# Nanobody variants against an ABM domain-containing protein

The target is an ABM domain-containing protein from Acidimicrobiales bacterium.

Target sequence: MTVTITIAFEAGEGCRDELVDAMIGVIPDTQAFEGCENIRFVESVDQPGSLLLVEDWASIEHYQRYKAWRAESGTSVLSKGLVKGTPETQVFNPLL

Starting nanobody, the first reference, numbered sequentially along the chain: QVQLQESGGGLVQAGGSLRLSCAASGNISSKWDYGWYRQAPGKEREFVAGIDQGGPHYADSVKGRFTISRDNAKNTVYLQMNSLKPEDTAVYYCAADKGGDFVAYWGQGTQVTVSS

Structure prediction before any mutation:
């Protein structure tokens, strides 16, 4: 059963452009990974620096395999201070 | 299960030095990235320093004064803080990140107070 994943980021002070560039650089690998069906990366209209990844995966198991694979490569957003804290991840069942 | 424990905080006069330690335990990896963040009363948590496979990174406000390092044999990350200023007063938190997985572990924090 497909699932939708959201990951919310709050960019660190002065870090919005660098965070956006870093995420754009890694998203193609996510799009190519088995089970990734769609990905969008968006920014809040009212709160610059509040960013959201919206991903559709063929199943939660496909997403879990992707997370395991990605952990070996690293994006270093926390160690570079690009985010204020841990990005928030939520998992959704599609209703439409 | 992963736990991070900070230590080394305390009260110090301006111009002084402290060294913070972050001991990691549990199922951890030398490939993980680490960071130090701090939060002063009434303020948002802010980045201080981090260390990943590309080396150390520093906030502009601490560059030249603070040094991050790690000892993988001891699973410990250090923050050497020199030339301390009253504005460095905060609770300092260690964070560990599995790289790109966005799963982070945080310590409970250690208080640093710099008096003038």
């Amino acid at each position: 059963m497909t699932v939708t994943i959201t990951i919310a980021f709050e960019a660190g002070e002065g870090c919005r452009d660098e965070l956006v560039d870093a995420m754009i650089g890694v998203i193609p690998d996510t799009q190519a990974f088995e089970g990734c069906e769609n990905i969008r990366f968006v920014e809040s209209v009212d709160q610059p620096g509040s960013l959201l990844l919206v991903e559709d995966w063929a199943s939660i198991e496909h997403y879990q395999r992707y997370k395991a694979w990605r952990a070996e490569s690293g994006t270093s957003v926390l160690s570079k201070g690009l985010v204020k804290g841990t990005p928030e991840t939520q998992v959704f069942n599609p209703l439409l | 299960q992963v736990q991070l424990q900070e230590s080394g905080g305390g009260l110090v006069q301006a111009g002084g030095s402290l060294r913070l330690s972050c001991a990691a335990s549990g199922n951890i990896s030398s490939k993980w990235d680490y960071g130090w963040y701090r939060q002063a009363p009434g303020k948002e948590r802010e980045f201080v320093a981090g260390i990943d496979q590309g080396g150390p990174h520093y906030a502009d406000s601490v560059k030249g004064r603070f040094t991050i390092s790690r000892d993988n044999a001891k699973n410990t990350v250090y923050l050497q803080m020199n030339s301390l200023k009253p504005e460095d007063t905060a609770v300092y938190y260690c964070a560990a990140d599995k790289g790109g997985d966005f799963v982070a572990y945080w310590g409970q924090g250690t208080q640093v107070t710099v008096s003038s």

Both the structures and the outcomes below are model predictions; none has been checked by experiment.

## 1. D33S and G99L

The first variant carried two substitutions. In the reference, Asp33 in CDR1 hydrogen-bonded to the target's Ser76 and packed against its Ser79. Gly99 in CDR3 lay close to the target's Arg70, Ala71, Gly74 and Thr75 with little real contact.

Predicted affinity was much lower, and the reference stayed in place. The variant could not be placed reliably on the target, so its contacts cannot be read. Serine is shorter than aspartate and uncharged, which may have weakened the polar link to Ser76, but the effect of leucine at 99 cannot be separated from it.

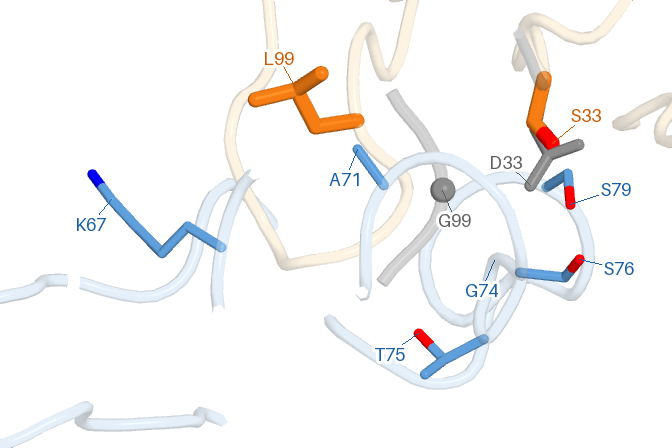
D33S and G99L, laid onto the reference's pose, with the old side chains gray, the new ones orange and target residues including Ser76, Ser79 and Ala71 blue. Here and below, any dashes link polar atoms that lie close in one sampled model; the description keeps to bonds found in a majority of the models.

## 2. I51A and D101N

Ile51 in CDR2 only grazed the target's Ser79. Asp101 in CDR3 packed against the target's Lys67, an oppositely charged neighbor.

The score hardly moved, so the reference was kept. Ala51 still only grazed Ser79, while Asn101 left Lys67 and rested on the target's Ile7 and Tyr66. The contact lost at 101 was probably offset by the ones gained.

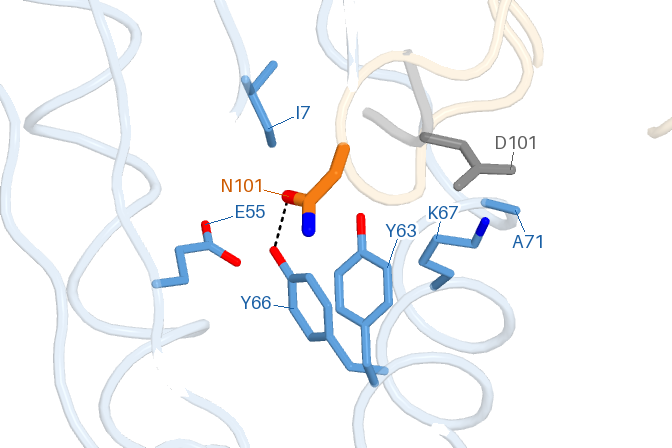
D101N, with target residues including Lys67, Ile7 and Tyr66.

## 3. G50E and D52T

Gly50 in CDR2 came near the target's Ser79 without packing on it. Asp52, also in CDR2, both hydrogen-bonded to Ser79 and packed against it.

This variant was far inferior by the score, and the reference did not change. Its predicted pose was too uncertain to interpret. One plausible reason is that threonine lacks aspartate's charge and reach, though the large new side chain at 50 may have done as much harm.

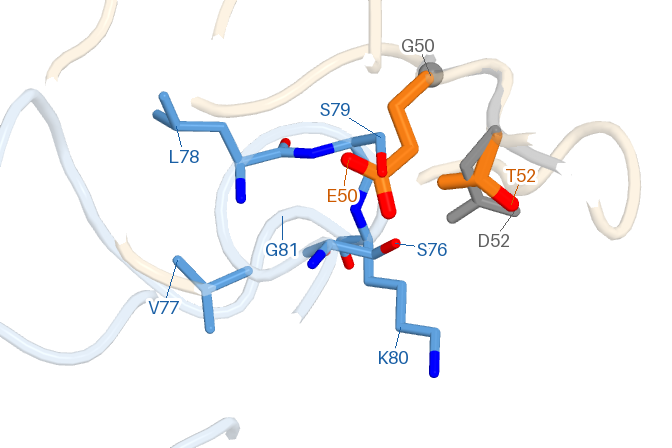
G50E and D52T, laid onto the reference's pose, with target residues including Ser79, Leu78 and Lys80.

## 4. Y34S and G50Y

Tyr34 in CDR1 and Gly50 in CDR2 each made only marginal contact with the target's Ser79. One substitution removed an aromatic ring and the other added one.

The predicted effect was strongly negative, and the reference stood. Again no dependable placement emerged, so there are no new contacts to compare. Tyrosine may simply be too bulky for position 50, but the loss of Tyr34 could also have contributed.

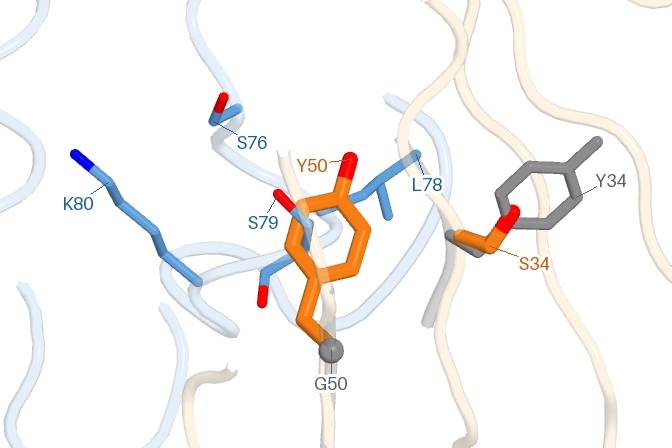
Y34S and G50Y, laid onto the reference's pose, with target residues including Ser79, Leu78 and Lys80.

## 5. Q53R and A104F

Gln53 in CDR2 had no lasting contact with the target. Ala104 in CDR3 packed its small methyl group against the target's Thr86.

This pair ranked higher and became the new reference. Phe104 spread over the target's Leu78, Val83, Gly85, Thr86 and Pro87, and Arg53 packed on Ser73. Elsewhere, the binder's Lys31 gained a salt bridge to the target's Glu72, while Tyr37 lost its hydrogen bond to the backbone of Val83. The larger nonpolar surface of Phe104 is a likely source of the gain, although the two substitutions were not tested apart.

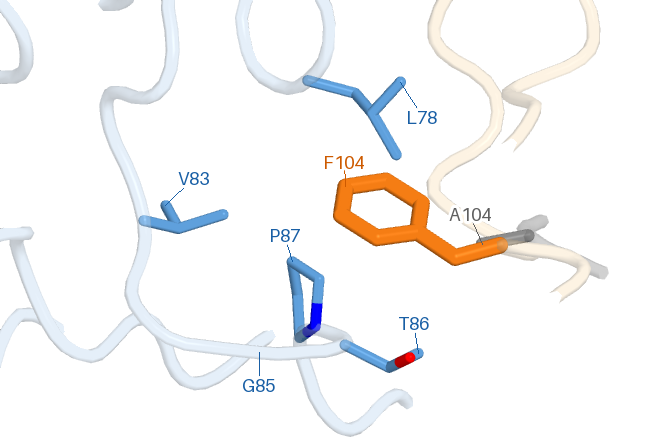
A104F, with target residues Leu78, Val83, Gly85, Thr86 and Pro87.

## 6. I51L and D52N

In the new reference, Ile51 still only brushed the target's Ser79. Asp52 hydrogen-bonded to both Ser76 and Ser79 and packed on the latter.

Predicted affinity was essentially unchanged, so the reference was retained. Asn52 kept both hydrogen bonds and the packing on Ser79, and Leu51 touched the target as little as isoleucine had. The binder's His57 did lose its packing on Ser79. Asparagine is close to aspartate in size and remains polar, which probably explains why so little changed.

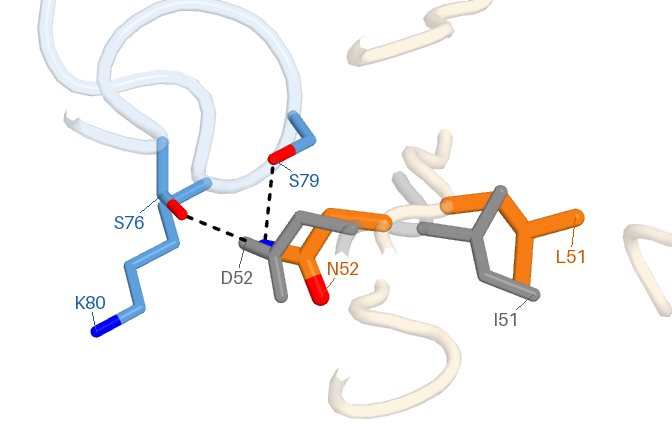
I51L and D52N, with target residues Ser76, Ser79 and Lys80.

## 7. D97E and D101T

Both positions are in CDR3. Asp97 packed against the target's Leu78, and Asp101 had no stable contact in this reference.

A predicted gain followed, and this variant became the reference. Glu97 hydrogen-bonded to the side chain of Ser76 and to the backbone of Val77 and Leu78, while Thr101 packed on the target's Ala71. Nearby, Asp52 formed a salt bridge with the target's Lys80 but gave up its hydrogen bond to Ser76, and Asp33 lost its hydrogen bond to the backbone of Ser76. Glutamate's extra length probably helped it reach these partners; the share owed to Thr101 is unknown.

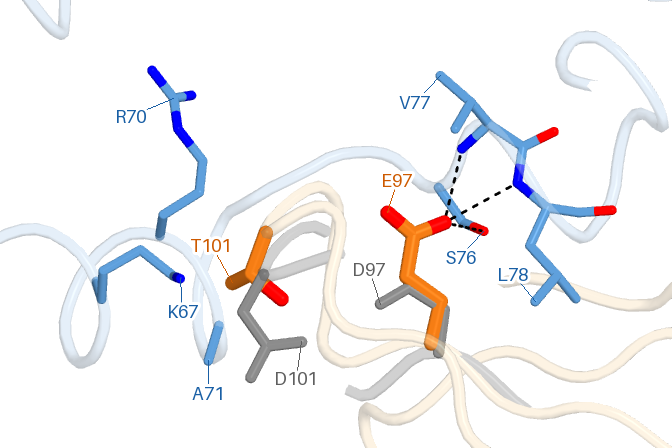
D97E and D101T, with target residues including Ser76, Val77, Leu78 and Ala71.

## 8. G50N and T101S

Gly50 remained near the target's Ser79 with hardly any contact. Thr101 packed on the target's Ala71.

By the score this variant was far inferior, and the reference was unchanged. No trustworthy pose was predicted. Serine lacks threonine's methyl group, a modest loss, so the added side chain at 50 is the likelier cause, but the pair does not prove it.

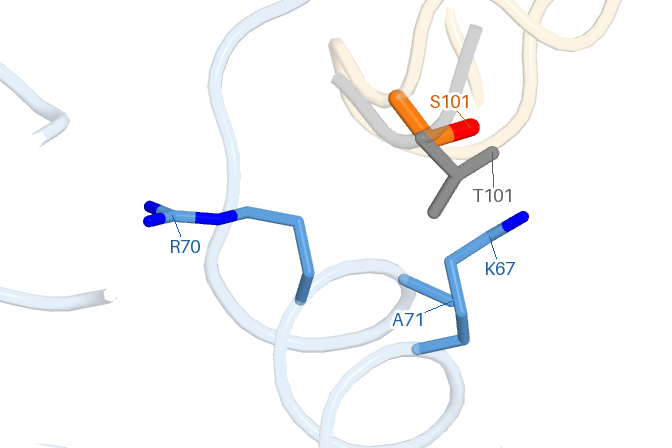
T101S, laid onto the reference's pose, with target residues Lys67, Arg70 and Ala71.

## 9. G99V and V103S

Gly99 sat beside the target's Arg70, Ala71, Gly74 and Thr75 without packing on them. Val103, also in CDR3, just reached the target's Lys67.

The variant ranked lower, leaving the reference as it was. Val99 packed on Ala71, Gly74 and Thr75, and Asp33 regained a hydrogen bond to Ser76, whereas Ser103 lost touch with the target. The contacts alone do not account for this loss, since more were gained than given up.

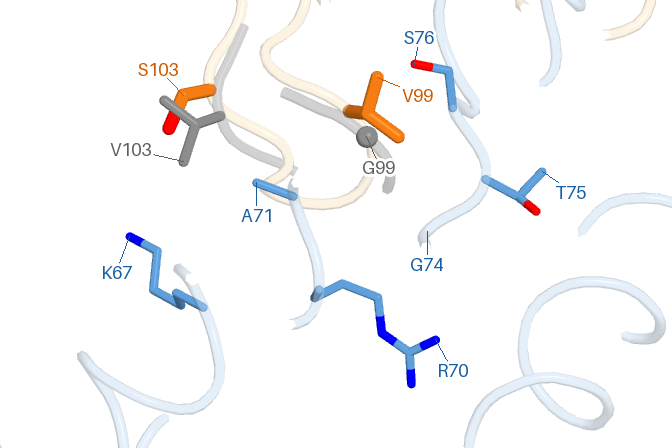
G99V and V103S, with target residues including Ala71, Gly74, Thr75 and Lys67.

## 10. I51L and F104L

Ile51 still made only slight contact with Ser79. Phe104 packed across the target's Val77, Leu78, Val83, Thr86 and Pro87.

Predicted affinity fell sharply, and the reference held. Leu104 kept Leu78, Thr86 and Pro87 but no longer packed on Val77 or Val83; the binder's Trp106 picked up packing on Leu78. Leucine is nonpolar but smaller than phenylalanine and not aromatic, so it probably covers this patch less well. I51L came along too, although its contact did not change.

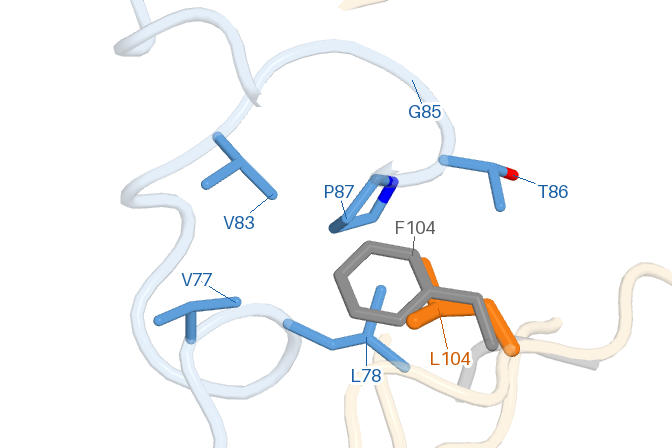
F104L, with target residues including Val77, Leu78, Val83, Thr86 and Pro87.

## 11. G100M and F102L

Gly100 in CDR3 lay near the target's Arg70, Gly74, Thr75 and Ser76 but offered no side chain. Phe102 packed on Ile7, Phe9, Met23, Val77 and Pro87.

This variant was superior by the score and took over as the reference. Met100 packed on the target's Ala22, Val26 and Val77. Leu102 kept every contact of the old phenylalanine except Val77. Asp33 also regained its hydrogen bond to the backbone of Ser76, while the Lys31 salt bridge to Glu72 was lost. The likely benefit is the added nonpolar contact from methionine, with the caveat that both residues changed together.

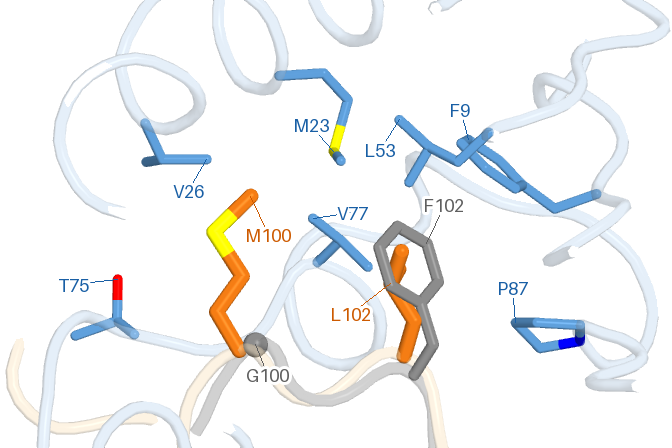
G100M and F102L, with target residues including Val26, Val77, Phe9, Met23 and Pro87.

## 12. R53P and M100G

Arg53 hydrogen-bonded through its side chain to the backbone of the target's Gly74. Met100 packed on Ala22, Val26 and Val77; M100G returned that position to its original glycine.

The result was a predicted loss, so the reference remained. Pro53 had no stable contact, and Gly100 only skimmed the target's surface. Leu102 also stopped packing on Met23. Losing a polar contact and a nonpolar one together fits the outcome, but their separate costs are not known.

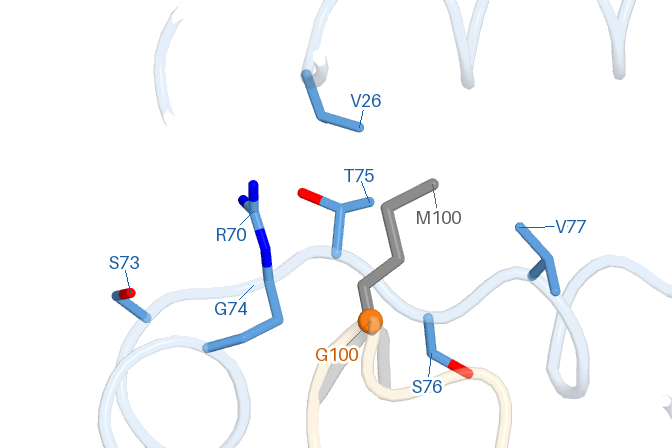
M100G, with target residues including Val26, Val77, Gly74 and Thr75.

## 13. A95S and G99R

Ala95 in CDR3 packed on the target's Leu78. Gly99 was close to Arg70, Ala71, Gly74, Thr75 and Ser76, with minimal contact.

The model ranked this variant much lower, and the reference was kept. Ser95 still packed on Leu78, and Arg99 packed on Ala71, Gly74 and Thr75. Among other shifts, Asp33 lost its hydrogen bond to the backbone of Ser76, and Lys31 replaced Lys98 as the salt-bridge partner of Glu72. Putting a hydroxyl against nonpolar Leu78 may be unfavorable, and the bulky arginine may also have disturbed the neighboring contacts.

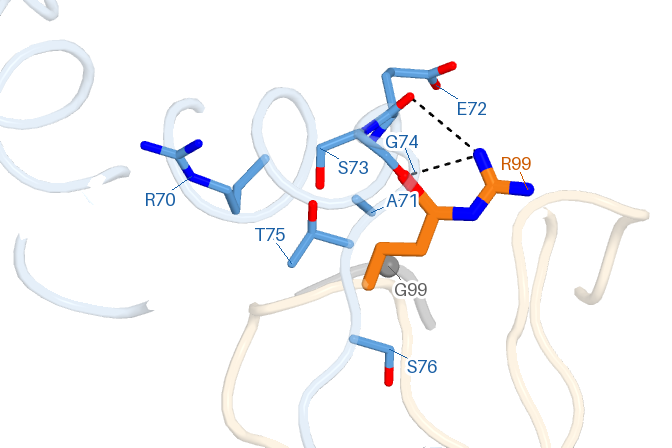
G99R, with target residues including Arg70, Ala71, Gly74 and Thr75.

## 14. D52V and T101V

Asp52 made a hydrogen bond to Ser79 and a salt bridge to Lys80. Thr101 packed on the target's Arg70 and Ala71, and its backbone hydrogen-bonded to Lys67.

The predicted effect was strongly negative, and the reference did not move. Val52 still packed on Ser79 and Lys80 but lost both polar links. Val101 packed on Lys67, Arg70 and Ala71 without the backbone hydrogen bond. The loss of charge at 52 is a reasonable explanation, though T101V may have added to it.

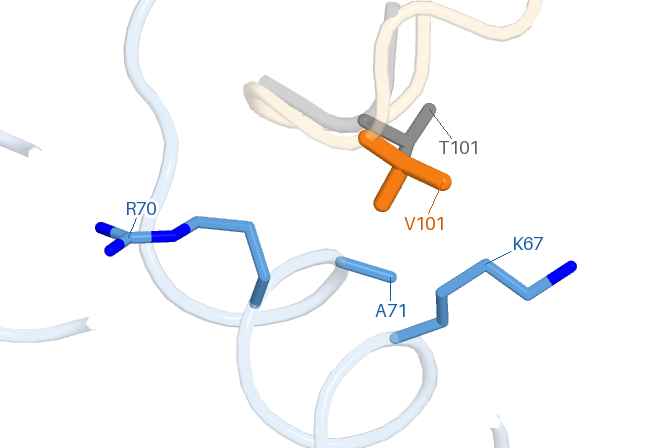
T101V, with target residues Lys67, Arg70 and Ala71.

## 15. I51D and A95V

Ile51 grazed Ser79, and Ala95 packed on Leu78, both on the target.

This variant was inferior by the score; the reference stayed. The direct contacts of Asp51 and Val95 looked like those of the residues they replaced. Around them, Tyr37 lost its packing on Leu78 and exchanged its hydrogen bond to that residue's backbone for one to the backbone of Val83, and Asp52 lost its salt bridge to Lys80. Valine's extra bulk may have disturbed the area around Leu78, but the new charge at 51 is an equally open explanation.

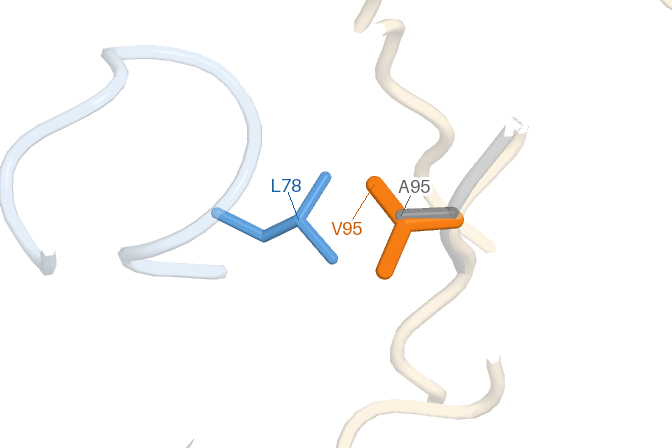
A95V, with target residue Leu78.

## 16. D52S and L102I

Asp52 again supplied the hydrogen bond to Ser79 and the salt bridge to Lys80. Leu102 packed on Ile7, Phe9, Met23 and Pro87.

Predicted affinity was far lower, so the reference held its place. Ser52 was left with faint contact to Thr75 and Ser79, while Ile102 kept all four of leucine's packing partners. The weakened polar contact at 52 is therefore the more likely cause, without being proven.

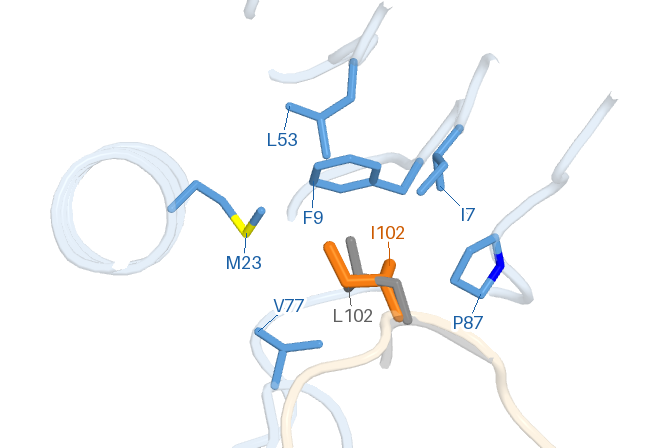
L102I, with target residues including Ile7, Phe9, Met23 and Pro87.

## 17. D33L and Y34E

Asp33 hydrogen-bonded to the backbone of the target's Ser76 and packed on that residue. Tyr34 made slight contact with Leu78 and Ser79.

The variant ranked lower, and the reference was retained. Leu33 packed on Thr75 and Ser76 but could not form the hydrogen bond, while Glu34 touched the target no more than tyrosine had. Salt bridges from Asp52 to Lys80 and from Lys98 to Glu72 also disappeared. Replacing a charged side chain with a nonpolar one beside Ser76 probably hurt, with Y34E as a possible contributor.

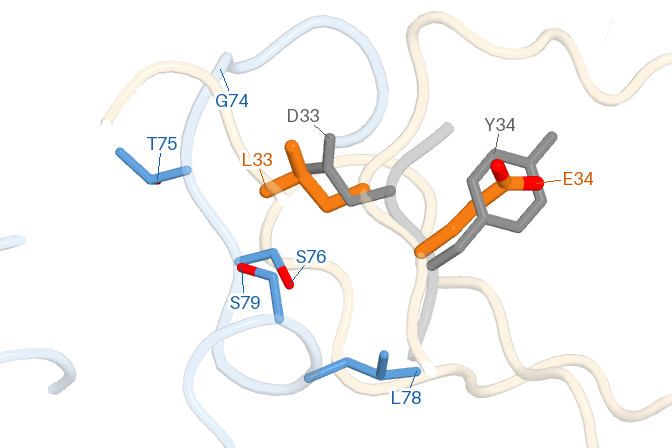
D33L and Y34E, with target residues including Thr75, Ser76, Leu78 and Ser79.

## 18. D33S and G99H

Asp33 had the same hydrogen bond and packing at Ser76, and Gly99 the same loose proximity to the target's residues 70, 71 and 74 to 76.

A large predicted loss resulted, and the reference was not replaced. Ser33 kept only weak contact with the target. His99 packed on Ala71, Ser73 and Gly74 and hydrogen-bonded to the backbone of Gly74, yet the salt bridges made by Asp52 and Lys98 were lost. The new contacts at 99 evidently did not compensate, and the shorter, uncharged Ser33 may be part of the reason.

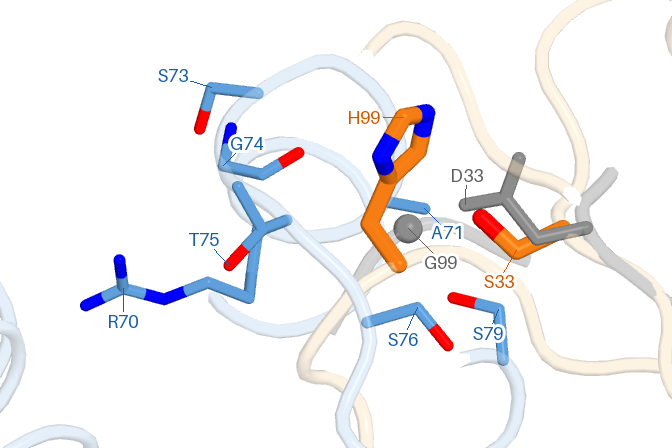
D33S and G99H, with target residues including Ser76, Gly74, Ala71 and Ser73.

## The final design

The best design overall was the variant from section 11, which carries Q53R, D97E, G100M, D101T, F102L and A104F. It ranked far higher than the starting nanobody.

Final nanobody sequence: QVQLQESGGGLVQAGGSLRLSCAASGNISSKWDYGWYRQAPGKEREFVAGIDRGGPHYADSVKGRFTISRDNAKNTVYLQMNSLKPEDTAVYYCAAEKGMTLVFYWGQGTQVTVSS

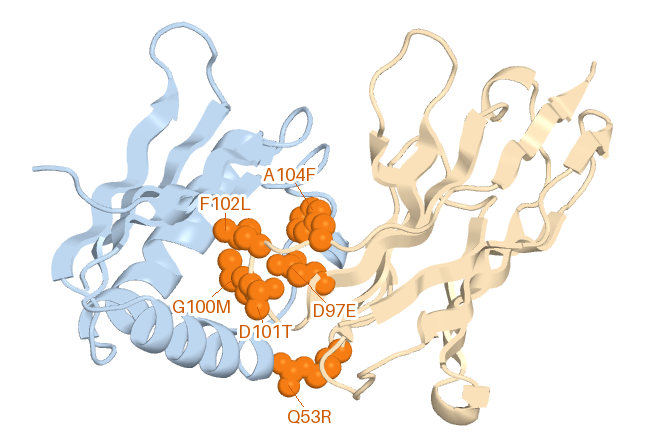
The whole final complex, with the target pale blue, the binder pale orange and the side chains that differ from the start shown as orange spheres.

## What this target wants from a binder

The predictions favor a nonpolar CDR3 center flanked by polar and charged contacts. Position 104 favors a large aromatic side chain: phenylalanine covers the target's Leu78, Val83, Thr86 and Pro87, and the variants with alanine or leucine there ranked lower. Methionine at 100 reaches Ala22, Val26 and Val77, and leucine at 102 suits the pocket around Ile7, Phe9, Met23 and Pro87. These preferences come from paired substitutions, so individual contributions remain uncertain.

Around that center, the target's serines and Lys80 favor acidic partners. Aspartate at 52 looks valuable: asparagine was tolerated in an earlier reference, but every variant with threonine, valine or serine there ranked far lower. Aspartate at 33 and glutamate at 97 serve the stretch from Ser76 to Leu78, and arginine at 53 can reach the backbone of Gly74.

The predictions advise against adding side chains at Gly50 or Gly99. Every such variant lost, even when residue 99 gained contacts, although each carried a second substitution. Ala95 is also best left small and nonpolar, with the same caveat. Position 51 tolerated alanine, and leucine in one of two pairings, so it seems a poor place to look for gains. The broader lesson is that extra contacts are not enough if they come at the expense of the polar network around Ser76, Ser79 and Lys80.